Interviewer: The target is small ribosomal subunit protein bS18 from Leptospira borgpetersenii serovar Hardjo-bovis: MEGKPQRKQNKYKKKVCRFTADPELAKQINYKNIELLERFITNRGKIIPRRITGTSARYQRVLAREIRKARSIGLLPYKVN

The starting nanobody is: QVQLVESGGGLVQAGGSLRLSCAASGFTGSDYNANWFRRAPGKEREFVAAIQPDNGRTFYTDSVQGRFTISRDHAKNTVSLQMNSLRPEDTAVYYCAALRTTPPGYYRYWGQGTRVTVSA

Structure prediction before any mutation:
């Protein structure tokens, strides 16, 4: 009897944070730049986790702050349940 | 269905004023977020002005702060942009945009745009 389940294969590949690699792009993270910010939310309005985008913890916090500001002035949606 | 129609664009001398209007139609309860964007020649579309739906608080991109005023008339379901002290760098196609959130997602509507040309 095989008593232990096989580990799930982790299919995620580590991604390099695009903002760490491109400081000029990092300067464009602001609530006014919805074209950039929309790449980091889903079609249901949720902020995409950093493990999926490869975004560093520092820049994930910047993205989240600017996305929340854009939501508050009506430029980006709040998450939709 | 929602349709957005901008008007009020045209040619104006530097220092002049224009008032843009955006009429939203095809709605019944019009709880949506409306704002203005613009696209200058050779550039990407950029944020210009927003007005919060509940409290009327306004936000502007730095280059238009103090010169442009966004307003919304809920009875007429229109959004306006008063543009004063216009500069040649304000030359662009101006777009009204509306963001509606309807489960399970959201959708952004764009008008066709109205052209503003500011001559030196």
């Amino acid at each position: 009897m095989e008593g232990k389940p096989q580990r799930k294969q982790n299919k995620y590949k580590k991604k390099v944070c695009r903002f760490t690699a491109d400081p000029e792009l990092a300067k464009q993270i602001n609530y006014k730049n919805i074209e950039l910010l929309e790449r980091f939310i889903t079609n249901r309005g949720k902020i995409i986790p950093r493990r999926i985008t490869g975004t560093s913890a520092r820049y994930q916090r910047v993205l989240a702050r600017e996305i929340r500001k854009a939501r508050s002035i009506g430029l980006l949606p709040y998450k939709v349940n | 269905q929602v349709q957005l129609v901008e008007s009020g664009g045209g040619l104006v001398q530097a220092g002049g004023s224009l008032r843009l209007s955006c009429a939203a139609s095809g709605f019944t309860g019009s709880d949506y977020n409306a704002n203005w964007f613009r696209r200058a020649p050779g550039k990407e579309r950029e944020f210009v002005a927003a007005i919060q739906p509940d409290n009327g608080r306004t936000f502007y991109t730095d280059s238009v702060q103090g010169r442009f005023t966004i307003s919304r008339d809920h009875a007429k379901n229109t959004v306006s942009l008063q543009m004063n002290s216009l500069r040649p760098e304000d030359t662009a196609v101006y777009y009204c945009a509306a963001l509606r959130t309807t489960p399970p997602g959201y959708y952004r509507y764009w008008g066709q745009g109205t052209r503003v040309t500011v001559s030196a």

All structures and binding outcomes here are computed predictions, not measurements.

With each chain numbered sequentially, what do the binder changes Gln52Arg, Pro103Arg, Tyr106Trp and Arg108Lys do?

Designer: The set is predicted to bind worse, so the starting design remains the parent. In CDR3, Lys108 keeps the salt bridge to target Glu38 but loses arginine's hydrogen bond to the target's Leu75 backbone. In CDR2, Arg52 loses the bond to target Ser72. Either loss could contribute.

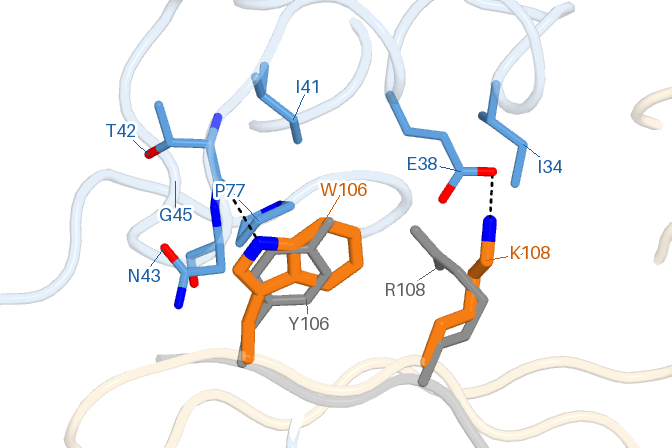
Tyr106Trp and Arg108Lys near target Ile34, Glu38 and Asn43, with old side chains gray, new ones orange and target residues blue. Here and below, any dashes link polar atoms that lie close in one sampled model; the discussion ignores those that don't recur across predictions.

Interviewer: What about Phe59Ile, Gly105Arg, Tyr106Leu and Arg108Val?

Designer: The calculation strongly disfavors them. They remove side chains that contact target Ile73, Glu38 and Pro77, but the binder's new placement is too uncertain to interpret.

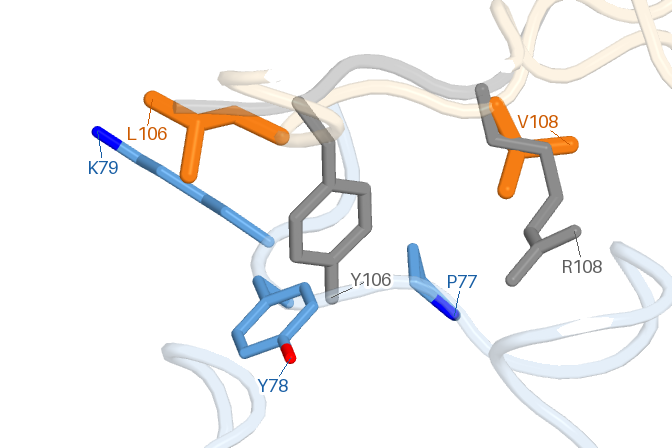
Tyr106Leu and Arg108Val near target Pro77, Tyr78 and Lys79, with the old binder overlaid on the new pose.

Interviewer: And Gln52Tyr with Pro103Met?

Designer: The modelled interaction gets weaker. Tyr52 adds hydrogen bonds to the target backbone, but binder Asn35 and Phe37 lose target Leu75, and Met103 only grazes target Val80. The lost packing may outweigh the new bonds.

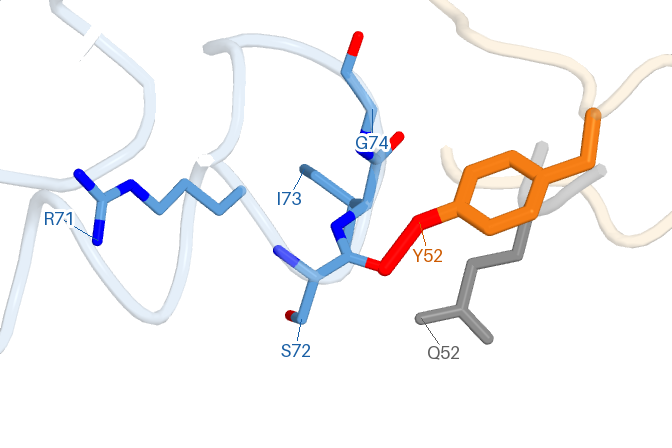
Gln52Tyr beside target Ser72, Ile73 and Gly74.

Interviewer: How about just Pro103Arg and Tyr106Trp?

Designer: This pair is predicted to bind better and becomes the parent. Trp106 gives up tyrosine's hydrogen bond to target Glu38, but lays its larger ring against that residue and bonds to the target's Thr42 backbone. Arg103 reaches the backbone of target Asn81. Both changes appear in round one, which implicates their companions in that setback.

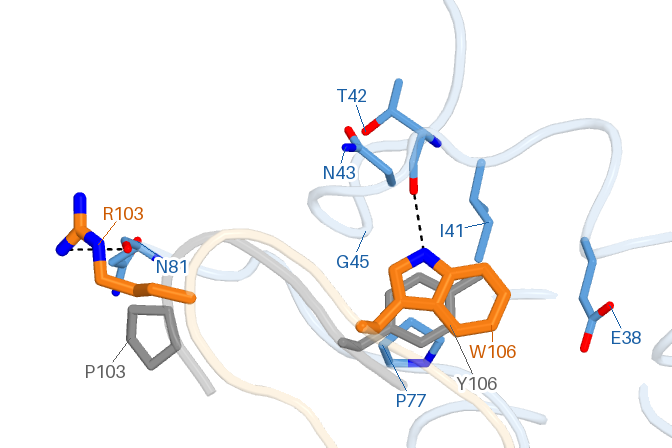
Tyr106Trp and Pro103Arg with target Glu38, Thr42, Pro77 and Asn81.

Interviewer: What does Pro104Ile do?

Designer: It is favored by the calculation and carried forward. Like proline, isoleucine hardly meets the target, but binder Arg103 trades its Asn81 contact for a backbone hydrogen bond to target Arg44. Removing proline's rigid ring may let the loop settle differently.

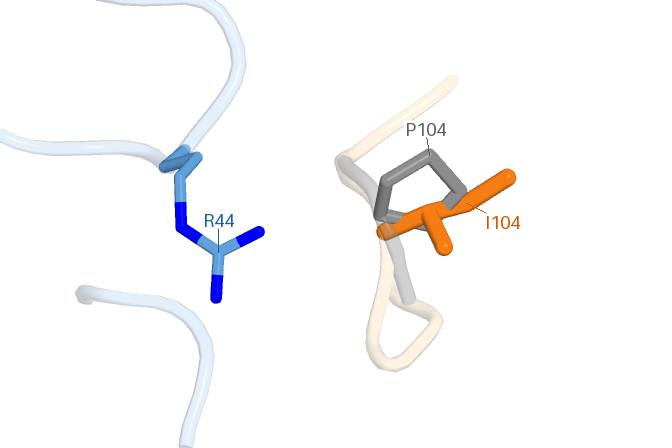
Pro104Ile near target Arg44.

Interviewer: And Gln52Arg, Pro53Ser, Asn55Asp and Tyr107Asn?

Designer: The modelled interaction gets slightly stronger, and all four stay. Arg52 keeps the bond to the target's Ser72 backbone and adds packing against neighbouring Ile73. The others make no lasting contact, though arginine's contribution is not isolated.

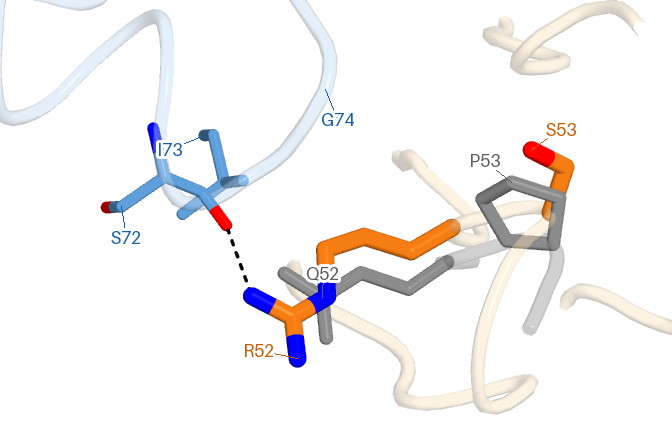
Gln52Arg and Pro53Ser with target Ser72, Ile73 and Gly74.

Interviewer: What happens with Leu99Ser and Arg103Ala?

Designer: Predicted binding is far worse. Leu99 covers the target's hydrophobic Leu75, Leu76 and Pro77, which small, polar serine leaves behind. Ala103 retains the backbone bond to target Arg44, so losing leucine is the likelier cause.

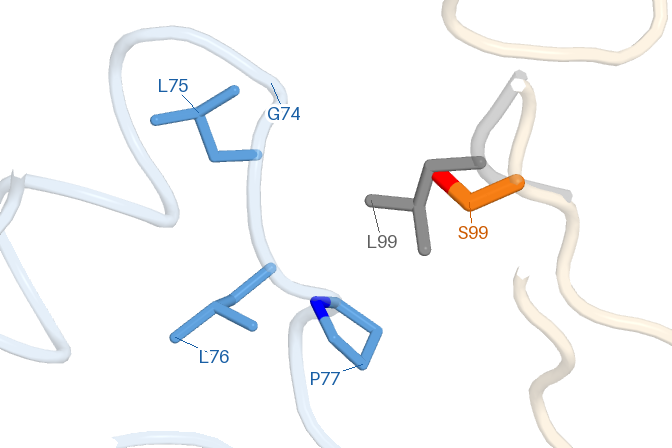
Leu99Ser beside target Leu75, Leu76 and Pro77.

Interviewer: And Asp54Ile alone?

Designer: The calculation favors it, making it the new parent. Neither side chain at this CDR2 position steadily touches the target, so the contacts do not explain the gain.

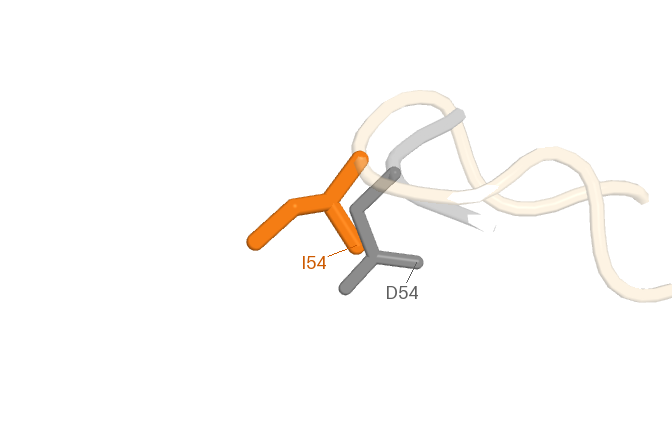
Asp54Ile, with no target residue close enough to draw.

Interviewer: What about Gly29Thr, Ser30Asn, Asn33Asp and Asn107Lys?

Designer: Predicted binding is about the same, so the parent stays. In CDR1, Asp33 rests on target Gly74 just as asparagine does, and the other positions have no stable contact.

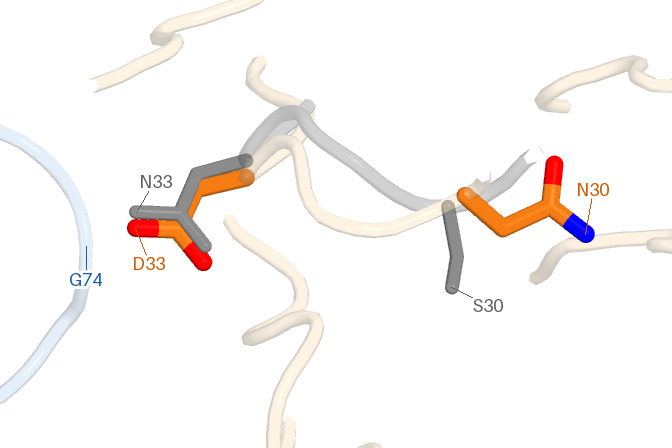
Asn33Asp and Ser30Asn with target Gly74.

Interviewer: How do Leu99Met, Ile104Asp, Gly105Ser and Arg108Leu fare?

Designer: They are heavily disfavored by the calculation, and no reliable arrangement emerges. Leu108 cannot form arginine's salt bridge, and Met99 may fit the hydrophobic patch differently, but the cause remains uncertain.

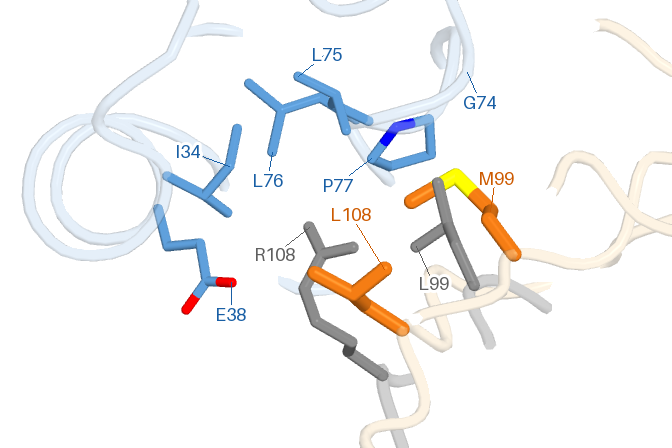
Leu99Met and Arg108Leu with target Ile34, Glu38, Leu75 and Pro77.

Interviewer: And Asn33His with Arg52Asn?

Designer: That pair is predicted to bind worse. His33 still meets target Gly74. The shorter Asn52 keeps the bond to target Ser72, but both it and binder Phe47 lose target Ile73, suggesting that covering this hydrophobic side chain matters.

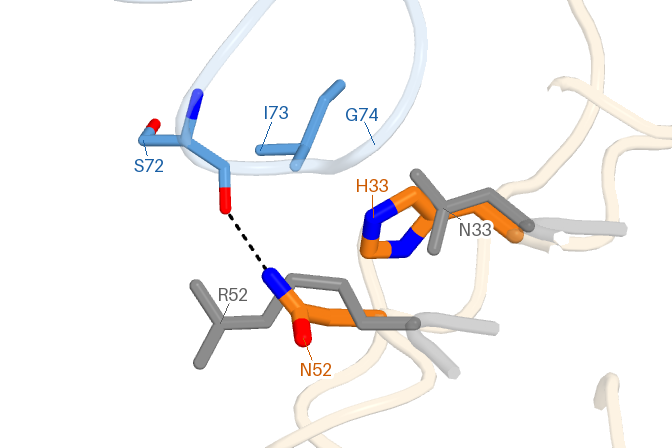
Arg52Asn and Asn33His beside target Ser72, Ile73 and Gly74.

Interviewer: What do Asn33Gln and Arg103Glu do?

Designer: The modelled interaction is essentially unchanged, and neither is kept. Gln33 stays against target Gly74, and Glu103 still bonds to target Arg44. That bond uses the binder's backbone, which may explain why reversing the charge is tolerated.

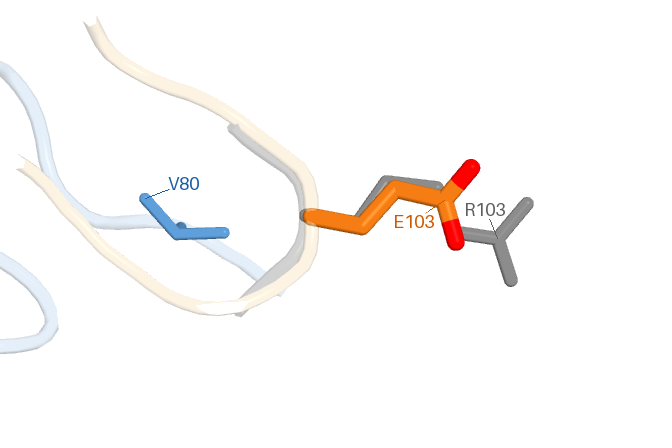
Arg103Glu near target Val80.

Interviewer: And Ala50Ile with Arg108Tyr?

Designer: The calculation has no clear preference, so the parent stands. Tyr108 loses the salt bridge to target Glu38, but keeps the bond to the target's Leu75 backbone and packs against Ile34 and Leu75. The larger Ile50 reaches target Gly74 and Leu75. Added packing may offset the lost charge pair.

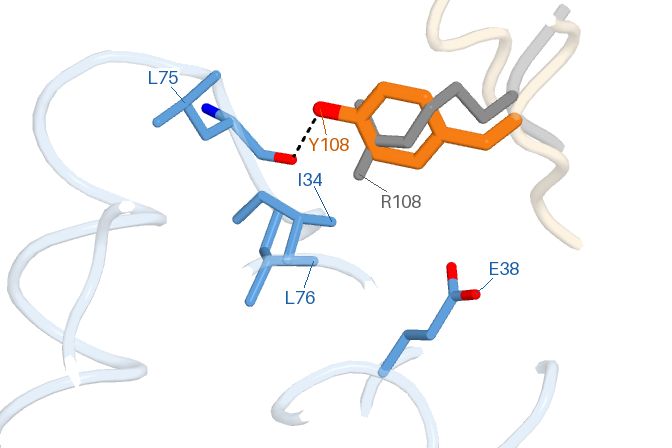
Arg108Tyr among target Ile34, Glu38, Leu75 and Leu76.

Interviewer: What about only Ser30Asn and Asn33Asp?

Designer: Predicted binding holds roughly level, and the parent is retained. Position 33 again sits on target Gly74, while position 30 finds no steady partner.

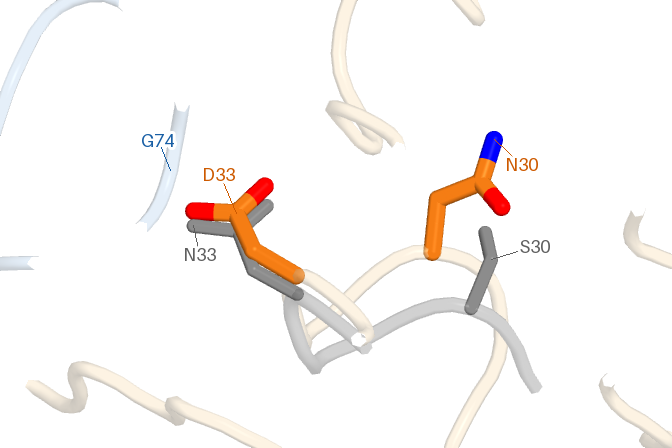
Asn33Asp and Ser30Asn with target Gly74.

Interviewer: And Arg52Leu, Thr102Phe, Trp106Met and Arg108Tyr?

Designer: The modelled interaction gets much weaker. Met106 loses tryptophan's hydrogen bonds to target Thr42 and Asn43, and Leu52 loses the bond to target Ser72. Tyr108 here bonds to neither Glu38 nor Leu75 of the target. These losses come together, so none can be singled out.

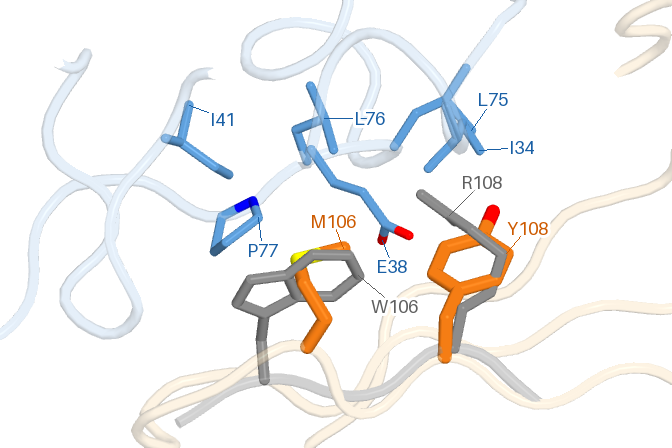
Trp106Met and Arg108Tyr near target Ile34, Glu38 and Pro77, with the old binder overlaid on the new pose.

Interviewer: What does Trp106Gln do by itself?

Designer: It is predicted to bind far worse. Glutamine keeps the backbone pairing with target Asn43 and still touches Pro77, but loses packing against the target's Glu38, Ile41, Asn43 and Arg44, plus the Thr42 bond. A new bond to target Tyr78 apparently cannot replace the broad indole ring.

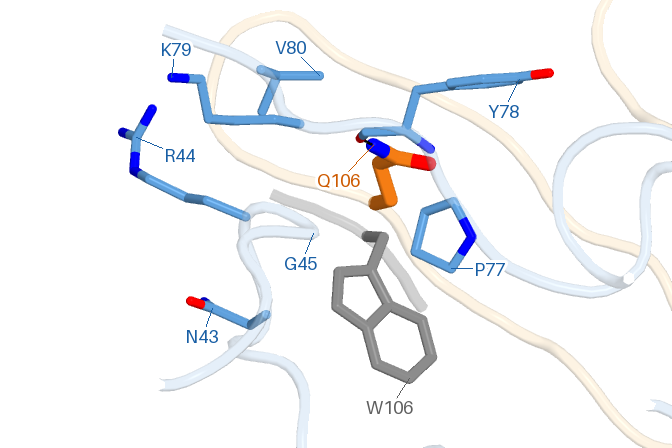
Trp106Gln with target Asn43, Pro77, Tyr78 and Val80.

Interviewer: And Gly29Thr, Ser30Asn, Arg100Gln and Gly105Arg?

Designer: The calculation rates them about even with the parent, which stays. Arg105 merely brushes target Asn43 and Val80, as glycine does, and the rest make no lasting contact. The backbone bond to target Arg44 passes from binder Arg103 to Ile104.

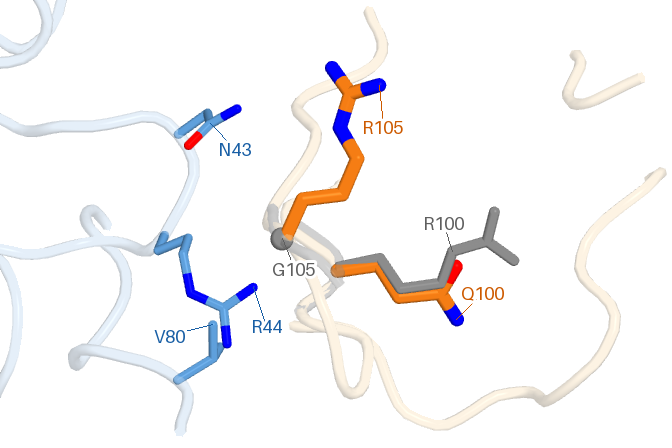
Gly105Arg and Arg100Gln with target Asn43, Arg44 and Val80.

Interviewer: Which design comes out best overall?

Designer: The parent from round eight, predicted to bind far better than the start. It carries Gln52Arg, Pro53Ser, Asp54Ile, Asn55Asp, Pro103Arg, Pro104Ile, Tyr106Trp and Tyr107Asn: QVQLVESGGGLVQAGGSLRLSCAASGFTGSDYNANWFRRAPGKEREFVAAIRSIDGRTFYTDSVQGRFTISRDHAKNTVSLQMNSLRPEDTAVYYCAALRTTRIGWNRYWGQGTRVTVSA

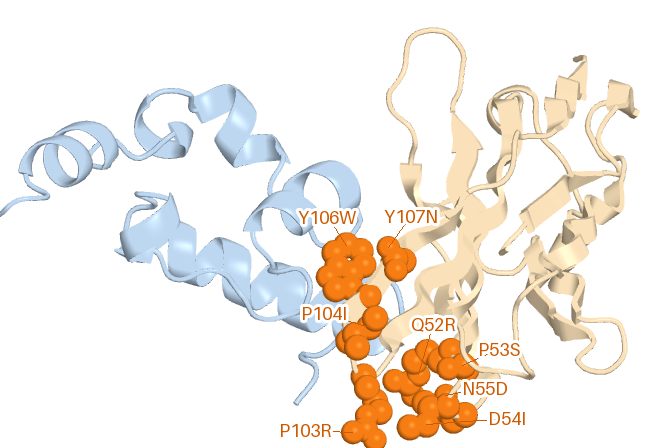
The final complex, with the target pale blue, the binder pale orange and side chains that differ from the start as orange spheres.

Interviewer: What does this target want from a binder?

Designer: The predictions favor hydrophobic cover combined with hydrogen bonds to the target backbone. The clearest case is binder position 106, where tryptophan's large ring spans target Ile41 and Pro77. Leu99 suits the target's Leu75 to Pro77 stretch, while binder Phe37, Phe47 and Phe59 together cover target Ile34, Ile73 and Leu75.

At binder positions 52 and 108, the predictions favor side chains that both pack and hydrogen bond. Arginine serves at each, although Tyr108 is tolerated alongside Ile50. Isoleucine is favored at 54 and 104 despite little or no direct contact, and positions 33 and 103 accept several side chains.

The calculations argue against shrinking Trp106 and, less directly, against making position 99 small and polar or giving up packing on target Ile73 and Leu75.